The starting design is a nanobody (VHH) with no well-defined position on its target, the heme-degrading monooxygenase HmoA from Actinomycetes. All structures here are predictions, and every change in binding is a computational model's assessment of them, not a measurement.

Target sequence: MALEIALIDVVAGQEEAFEAAYREARRQLTAAGALSIRMTRGIETPTRFVLLVEWDSVETHEAFRAGEGFPIWRGLIGPHFANAPHVEHFNDVEG

Starting nanobody: QVQLQESGGGLVQAGGSLRLSCAASGNISSINLMGWYRQAPGKEREFVAAINKLGRTFYADSVKGRFTISRDNAKNTVYLQMNSLKPEDTAVYYCASIDLDYWGQGTQVTVSS

Structure prediction before any mutation:
Amino acid sequence: MALEIALIDVVAGQEEAFEAAYREARRQLTAAGALSIRMTRGIETPTRFVLLVEWDSVETHEAFRAGEGFPIWRGLIGPHFANAPHVEHFNDVEG
Amino acid sequence: QVQLQESGGGLVQAGGSLRLSCAASGNISSINLMGWYRQAPGKEREFVAAINKLGRTFYADSVKGRFTISRDNAKNTVYLQMNSLKPEDTAVYYCASIDLDYWGQGTQVTVSS
Repeated sequence: MALEIALIDVVAGQEEAFEAAYREARRQLTAAGALSIRMTRGIETPTRFVLLVEWDSVETHEAFRAGEGFPIWRGLIGPHFANAPHVEHFNDVEG
Repeated sequence: QVQLQESGGGLVQAGGSLRLSCAASGNISSINLMGWYRQAPGKEREFVAAINKLGRTFYADSVKGRFTISRDNAKNTVYLQMNSLKPEDTAVYYCASIDLDYWGQGTQVTVSS
């Protein structure tokens, strides 16, 4: 199991449009095998969002990025990015 | 950094054809999925077509059978052959390195009736 963290800065003034686009686009993640999906908006910096996605492996996330759902996902949310998202994967720390 | 440069846009009558090109340059070693999006006035940007390094292609339903995407990996160039063009295909067409989130400046395609 791998947790994807994507830090997304959105163009100022487009936050609500980004949220609406995400609500439409998230089914592409589910269809690709995302185990859970959580989108969060910054309190201190409301133009900053963090997407959290659980995948069974990094390879499953990479397969999504290579498949037909990814162009649809990126086309919906990508126009709202102020810069390229920062994406990393993490393992659980037990306890 | 990656730069994407579109070319081949223009004015064409309905039923006609155009071929768009997108040349990638800069630090391109990690580019895999390349494609085309379009945006008409007052509408959101929408997916048109994509192709990966292995040549697998993906198309929006609205263009299947009319548009063909192809790729020359040696030239780092992607092509969009647009046939049987319709007025609703009128838009600015953007080339993208989809997985790396790089975009070209866009090229205008106008289809007159």

Residues are numbered sequentially along each chain, not by an antibody scheme. All mutations are in the binder, and each trial is built on and compared with the incumbent, the best design so far.

## Trial 1: D99T

D99T, in CDR3, is predicted to be deleterious. It trades a negative charge for a small, branched, neutral side chain. Neither version has a reliable placement on the target, so contacts cannot explain the decline.

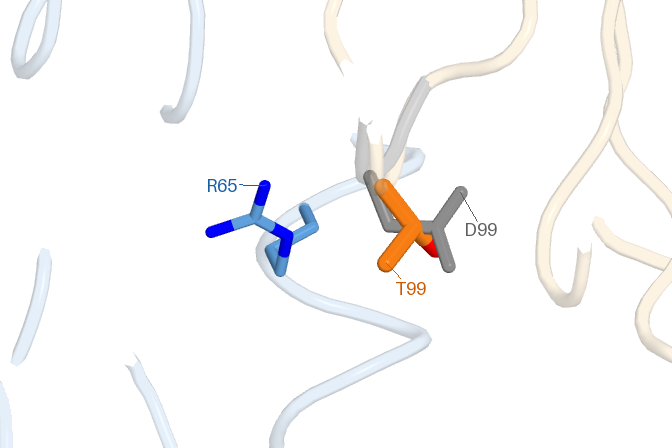
D99T (old side chain gray, new orange) with target Arg65 (blue), the old binder laid onto the new pose. Throughout, dashed lines are the polar contacts of just the one model drawn; only those that persist from model to model count as bonds in the text.

## Trial 2: N32E

With N32E, predicted affinity is lower. Glutamate lengthens this CDR1 side chain and adds a charge, but the binder still finds no definite site.

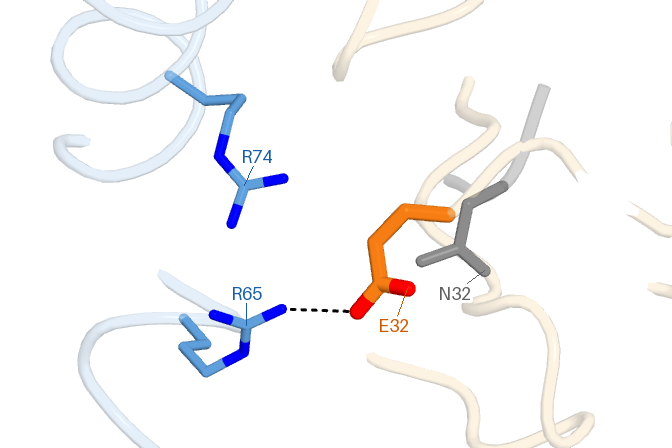
N32E with target Arg65 and Arg74, the old binder overlaid on the new pose.

## Trial 3: L33A

L33A makes the modelled interaction weaker. Alanine removes most of a hydrophobic CDR1 side chain. Less surface to bury is a possible cause, though neither complex is defined well enough to show it.

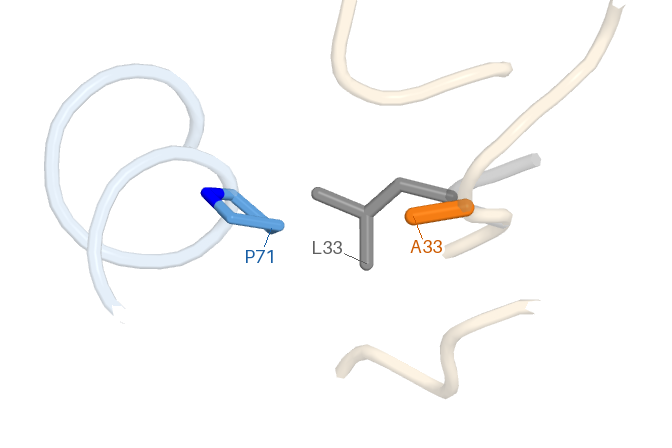
L33A with target Pro71, the old binder overlaid on the new pose.

## Trial 4: A50V

Predicted binding is weaker with A50V. Valine adds two methyl groups in CDR2, and the placement remains too uncertain to say what they meet.

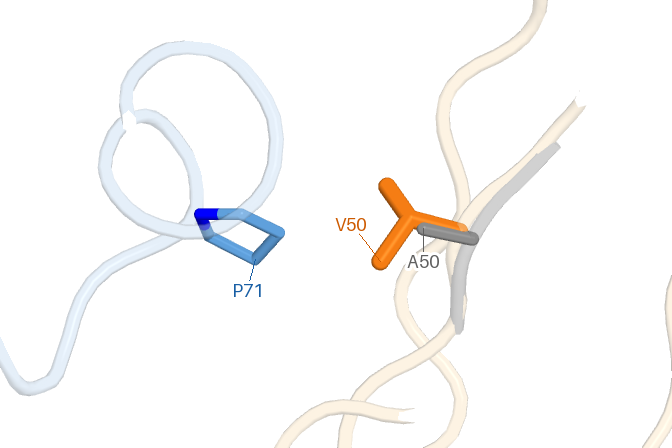
A50V with target Pro71, the old binder overlaid on the new pose.

## Trial 5: I98W, D99N, D101E

Together, I98W, D99N and D101E are predicted to be damaging. CDR3 gains a large aromatic ring, loses one charge and extends another, without settling on the target. The effects cannot be separated, and the starting design remains the incumbent.

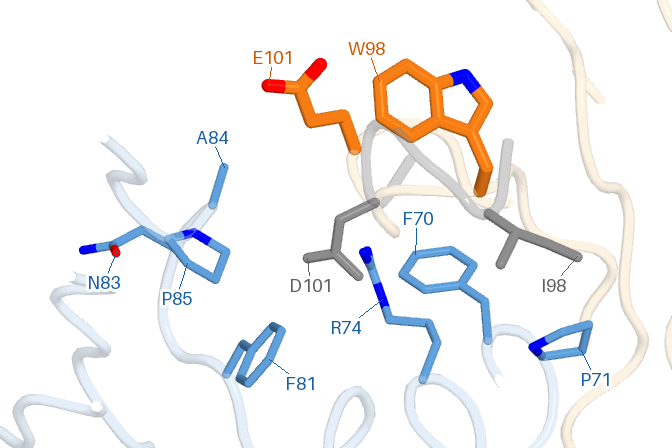
I98W and D101E with target residues including Phe70, Arg74 and Phe81.

## Trial 6: L33W

L33W is predicted to be beneficial. Where Leu33 leaves the placement unresolved, Trp33 gives a defined complex. It hydrogen-bonds to the backbone of target Arg65 and lies against Gly67, Phe70 and Pro71.

The indole probably suits this patch because it combines a hydrogen-bond donor with a broad face, able to cover the glycine and the nearby nonpolar rings. This design becomes the incumbent.

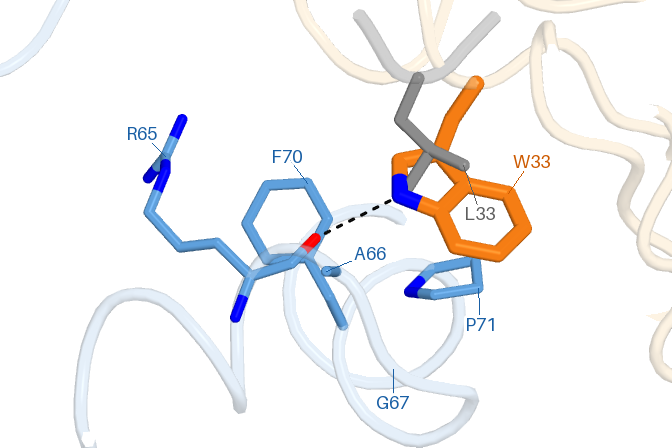
L33W with target Arg65, Ala66, Gly67, Phe70 and Pro71.

## Trial 7: D99T

With Trp33 in place, D99T makes predicted binding much weaker. Asp99 only grazes target Phe70 and Arg74, yet with threonine the complex is no longer well defined. Such light contacts do not explain the loss. In this version of CDR3, aspartate may support the loop's shape or complement the target's arginines.

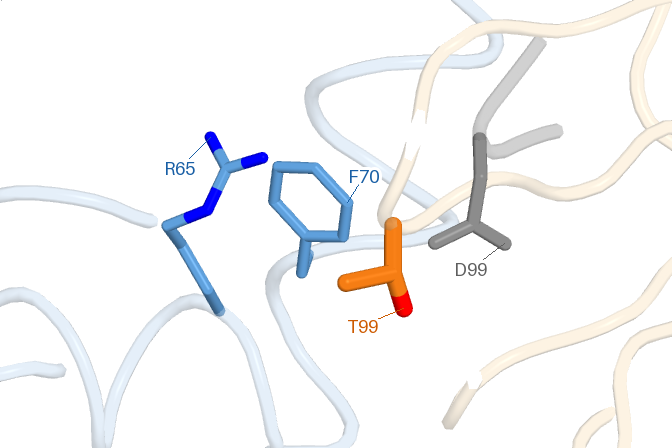
D99T with target Arg65 and Phe70.

## Trial 8: N32I, I98V, D101G

The combination of N32I, I98V and D101G is predicted to be neutral. Binder residue 32 brushes target Arg65 either way. Val98 keeps isoleucine's packing against target Phe70 and Arg74, loses Pro71, and adds a hydrogen bond from its backbone to Arg74. Gly101 gives up aspartate's salt bridge to target Arg74 and its close packing against Arg74 and Phe81.

Elsewhere, binder Asp99 gains a salt bridge to target Arg65 and packing against Phe70. Binder Tyr102 meets target Ala84, while binder Phe47 leaves target Ile72. Gains and losses appear to cancel, and the mutations are not kept.

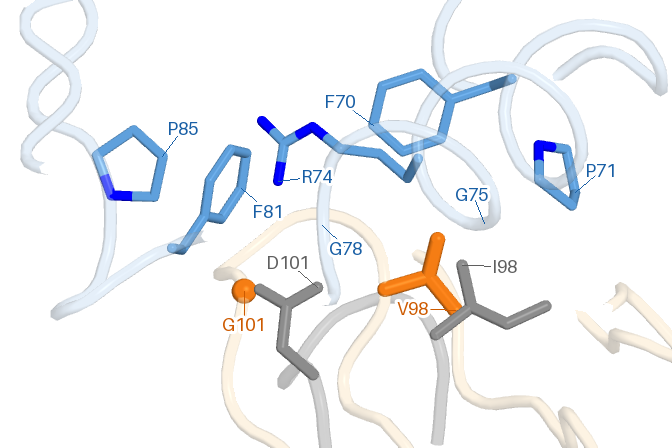
I98V and D101G with target residues including Phe70, Pro71, Arg74 and Phe81.

## Trial 9: D99S

D99S lowers predicted affinity. Asp99 has only glancing contact with target Phe70 and Arg74, but the serine variant has no dependable placement. Since serine is small and unbranched, losing aspartate seems a likelier problem here than crowding.

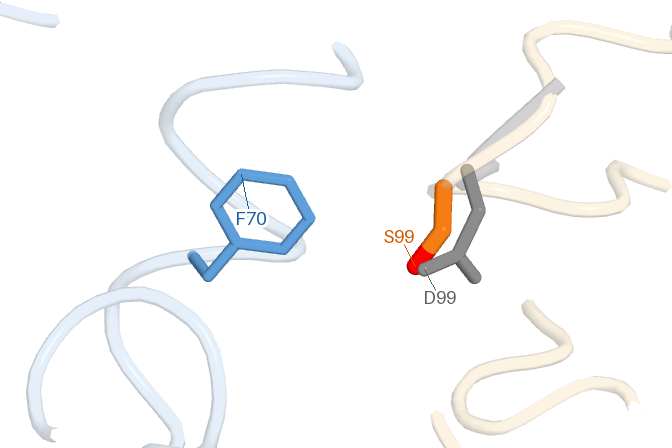
D99S with target Phe70.

## Trial 10: D99W

D99W is predicted to be severely damaging. Replacing the lightly engaged aspartate near target Phe70 and Arg74 with an indole leaves the complex unresolved. Bulk may add to the cost of removing the carboxylate.

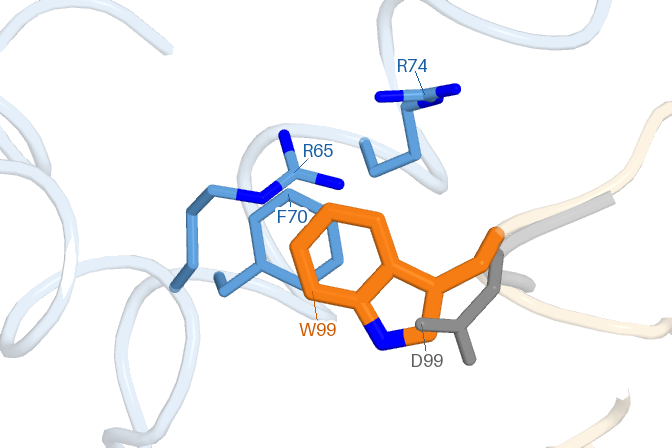
D99W with target Arg65, Phe70 and Arg74, the variant laid onto the earlier design's pose.

## Trial 11: W33Y, N52M, F58N

The modelled interaction gets much weaker with W33Y, N52M and F58N. In the incumbent, Trp33 covers the target patch around Phe70, CDR2's Phe58 rests on target Glu68, and Asn52 has no consistent partner. The variant loses this defined arrangement. Tyrosine may not reproduce the indole's geometry, and Asn58 offers less packing surface, but no single mutation can be blamed.

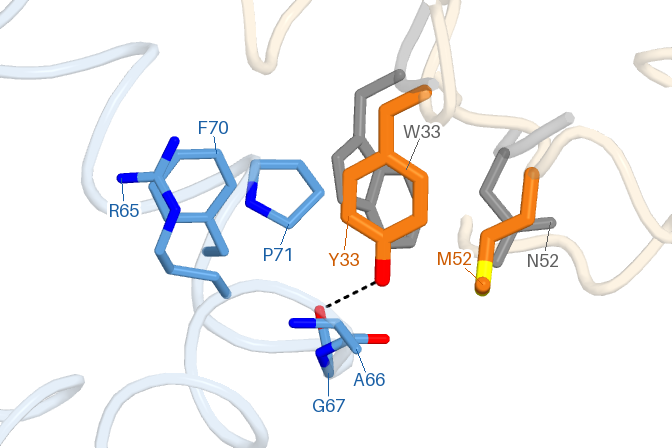
W33Y and N52M with target Arg65, Ala66, Gly67, Phe70 and Pro71.

## Trial 12: N52Y, R56W, I98Y

Predicted affinity is far lower with N52Y, R56W and I98Y. Of the original residues, Ile98 is the most engaged, against target Phe70, Pro71 and Arg74. Binder Arg56 just reaches target Ala66, and Asn52 makes no lasting contact. With three aromatics in their place, the binder has no clear position. Crowding is plausible, though its source is not isolated.

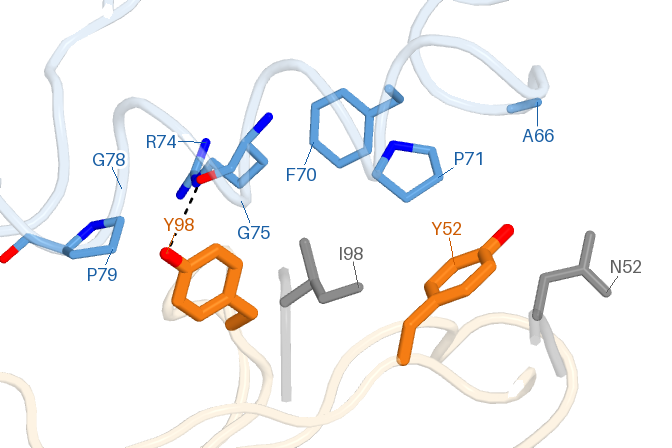
I98Y and N52Y with target residues including Ala66, Phe70, Pro71 and Arg74.

## Trial 13: D101H

D101H is predicted to be tolerated, with no clear change. Asp101 packs against target Arg74 and Phe81 and forms a salt bridge with the arginine. His101 instead lies against target Phe81, Asn83 and Ala84, while the backbone of binder Ile98 gains a hydrogen bond to Arg74. The salt bridge therefore seems replaceable by other contacts. The incumbent still carries only L33W.

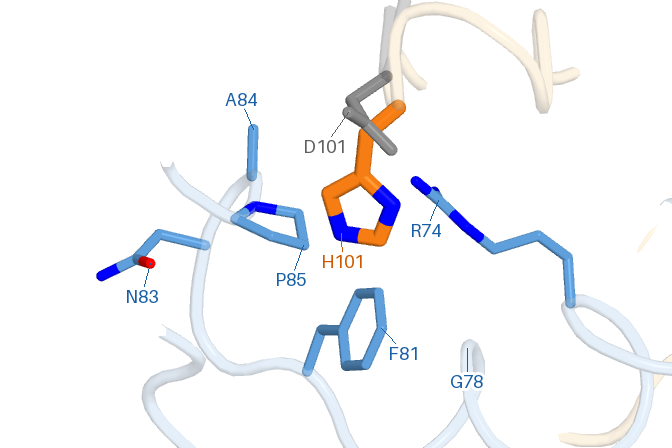
D101H with target residues including Arg74, Phe81, Asn83 and Ala84, the old binder overlaid on the new pose.

## Trial 14: D99T, L100Y, D101M

With D99T, L100Y and D101M, predicted binding is much stronger. The binder shifts on the target. Thr99 hydrogen-bonds through its backbone to target Arg74, which Asp99 only grazes. Tyr100 lightly touches target Arg65, Arg74, Ala84 and Pro85, where Leu100 has no steady partner. Met101 gives up the salt bridge but extends the packing from target Arg74 and Phe81 to Gly78 and Pro85, a largely nonpolar surface that plausibly suits a flexible, hydrophobic side chain.

In the framework, Tyr37 moves its hydrogen bond from the backbone of target Pro71 to that of Arg74, and its packing from Gly75 to Pro79. Binder Asn32 gains target Ala66, and binder Phe47 loses target Ile72.

D99T alone is predicted to be deleterious, so its neighbors apparently change or outweigh its effect. The gain belongs to the set, and all three mutations enter the incumbent.

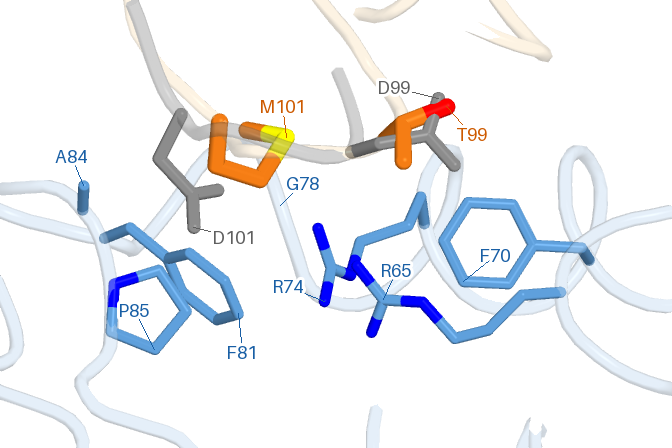
D101M and D99T with target residues including Arg74, Gly78, Phe81 and Pro85, the old binder overlaid on the new pose.

## Trial 15: F58W

F58W is predicted to be neutral. Both rings sit against target Pro71 and Ile72, and the larger one finds no additional partner. Phenylalanine appears sufficient and stays.

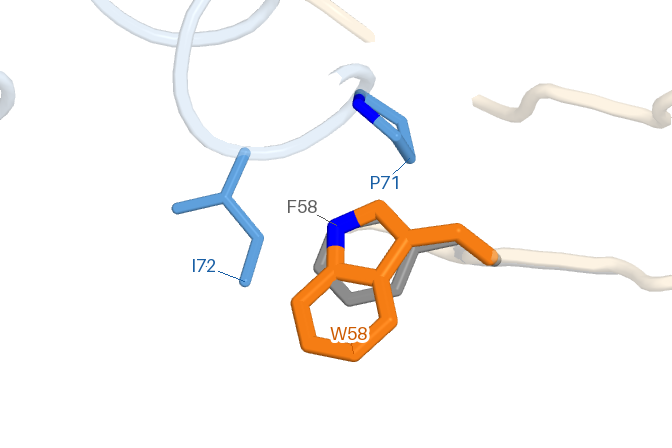
F58W with target Pro71 and Ile72.

## Trial 16: Y100F

Y100F makes the modelled interaction far weaker. Phe100 keeps the light contacts with target Ala84 and Pro85 but loses those with Arg65 and Arg74, and binder Asn32 no longer packs against target Ala66. Only a hydroxyl is removed. It may offer the arginines a polar partner or help orient CDR3, though these faint contacts do not fully explain so large an effect.

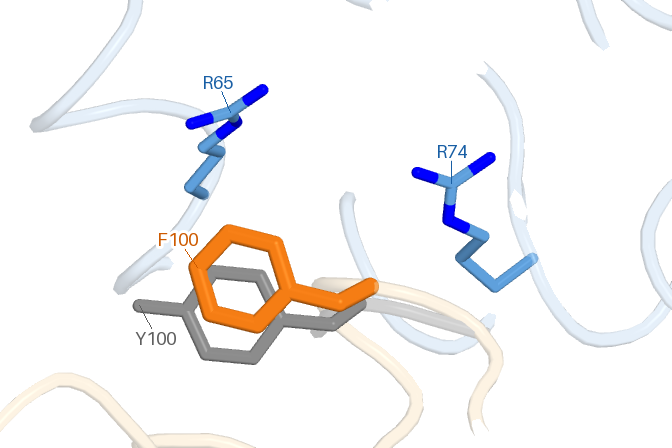
Y100F with target Arg65 and Arg74.

## Trial 17: T99L

T99L is predicted to be strongly deleterious. Thr99 makes a backbone hydrogen bond to target Arg74, whereas the leucine variant cannot be placed reliably. Leucine has the same backbone groups, so its larger, nonpolar side chain may disturb the loop shape that presents them.

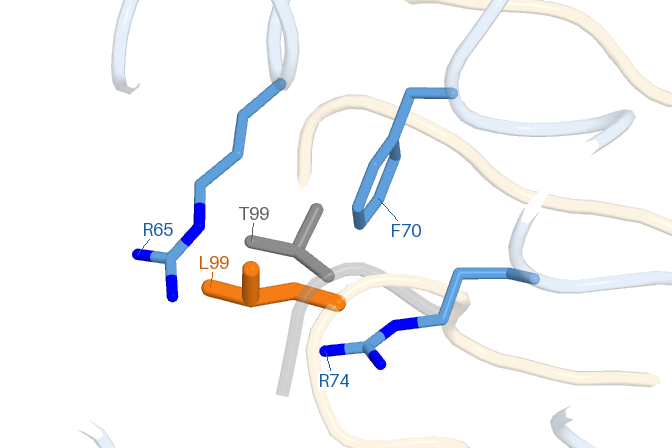
T99L with target Arg65, Phe70 and Arg74.

## Trial 18: N52G

Predicted affinity is higher with N52G. Asn52 skims target Ala66, and Gly52 has no consistent target contact. The gains appear nearby, where binder Trp33 adds packing against target Gly67 and binder Phe58 against target Glu68. Removing the side chain may give these aromatics room, or CDR2 the flexibility, to settle closer. N52G joins the incumbent.

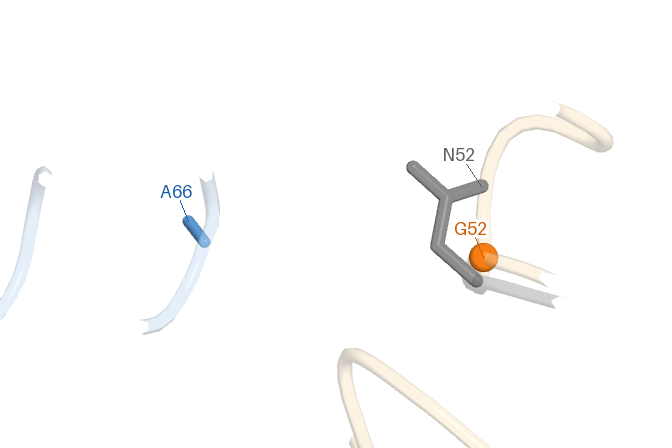
N52G with target Ala66.

## Trial 19: W33L

With W33L, predicted binding is much weaker. Trp33 hydrogen-bonds to the backbones of target Arg65 and Gly67 and covers Gly67, Glu68, Phe70 and Pro71. Leucine has neither the side-chain donor nor the flat surface, and the placement becomes uncertain again. The other mutations apparently cannot stand in for the tryptophan, which stays.

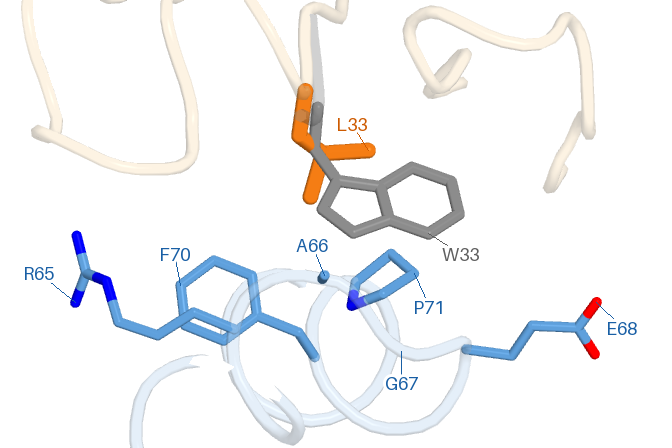
W33L with target residues including Arg65, Gly67, Phe70 and Pro71, the variant laid onto the earlier design's pose.

## The final design

The best design carries L33W, N52G, D99T, L100Y and D101M. Its interface is modelled with confidence, and its predicted binding is far stronger than that of the start.

Final sequence: QVQLQESGGGLVQAGGSLRLSCAASGNISSINWMGWYRQAPGKEREFVAAIGKLGRTFYADSVKGRFTISRDNAKNTVYLQMNSLKPEDTAVYYCASITYMYWGQGTQVTVSS

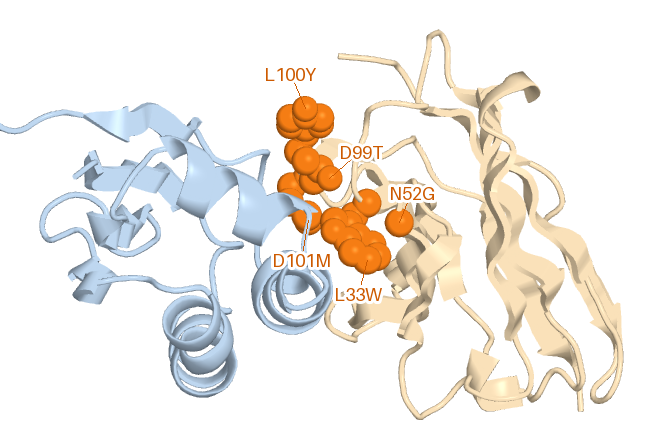
The whole final complex, with the target pale blue, the binder pale orange and the side chains that differ from the start as orange spheres.

## What the target wants

The predictions favor a binder that covers the mostly helical target stretch from Arg65 to Pro85, largely through packing and hydrogen bonds involving backbone. The clearest preference is tryptophan at binder position 33, against target Gly67, Phe70 and Pro71. In CDR2, glycine is favored at 52, and either phenylalanine or tryptophan serves at 58, over target Pro71 and Ile72. Binder Arg56 adds a salt bridge to target Glu68.

In CDR3, the predictions favor Thr99, Tyr100 and Met101 as a set. The backbones of Ile98 and Thr99 hydrogen-bond to target Arg74, with Thr99 also reaching Arg65. Tyr100 needs its hydroxyl, and Met101 supplies nonpolar surface against target Gly78, Phe81 and Pro85.

The framework also makes contacts, though none is tested by mutation. Binder Tyr37 hydrogen-bonds to the target backbone at Arg74, and binder Arg45 does so at Pro79 and Phe81. Binder Phe47 and Glu44 rest on target Gly75 and Gln14, respectively.

The predictions argue against leucine or alanine at 33, phenylalanine at 100, bulky side chains at 99, and replacing Asp99 without its neighbors. Larger residues at 52 and aromatics at 98 also merit caution, although they appear only in combinations, all predicted to weaken binding.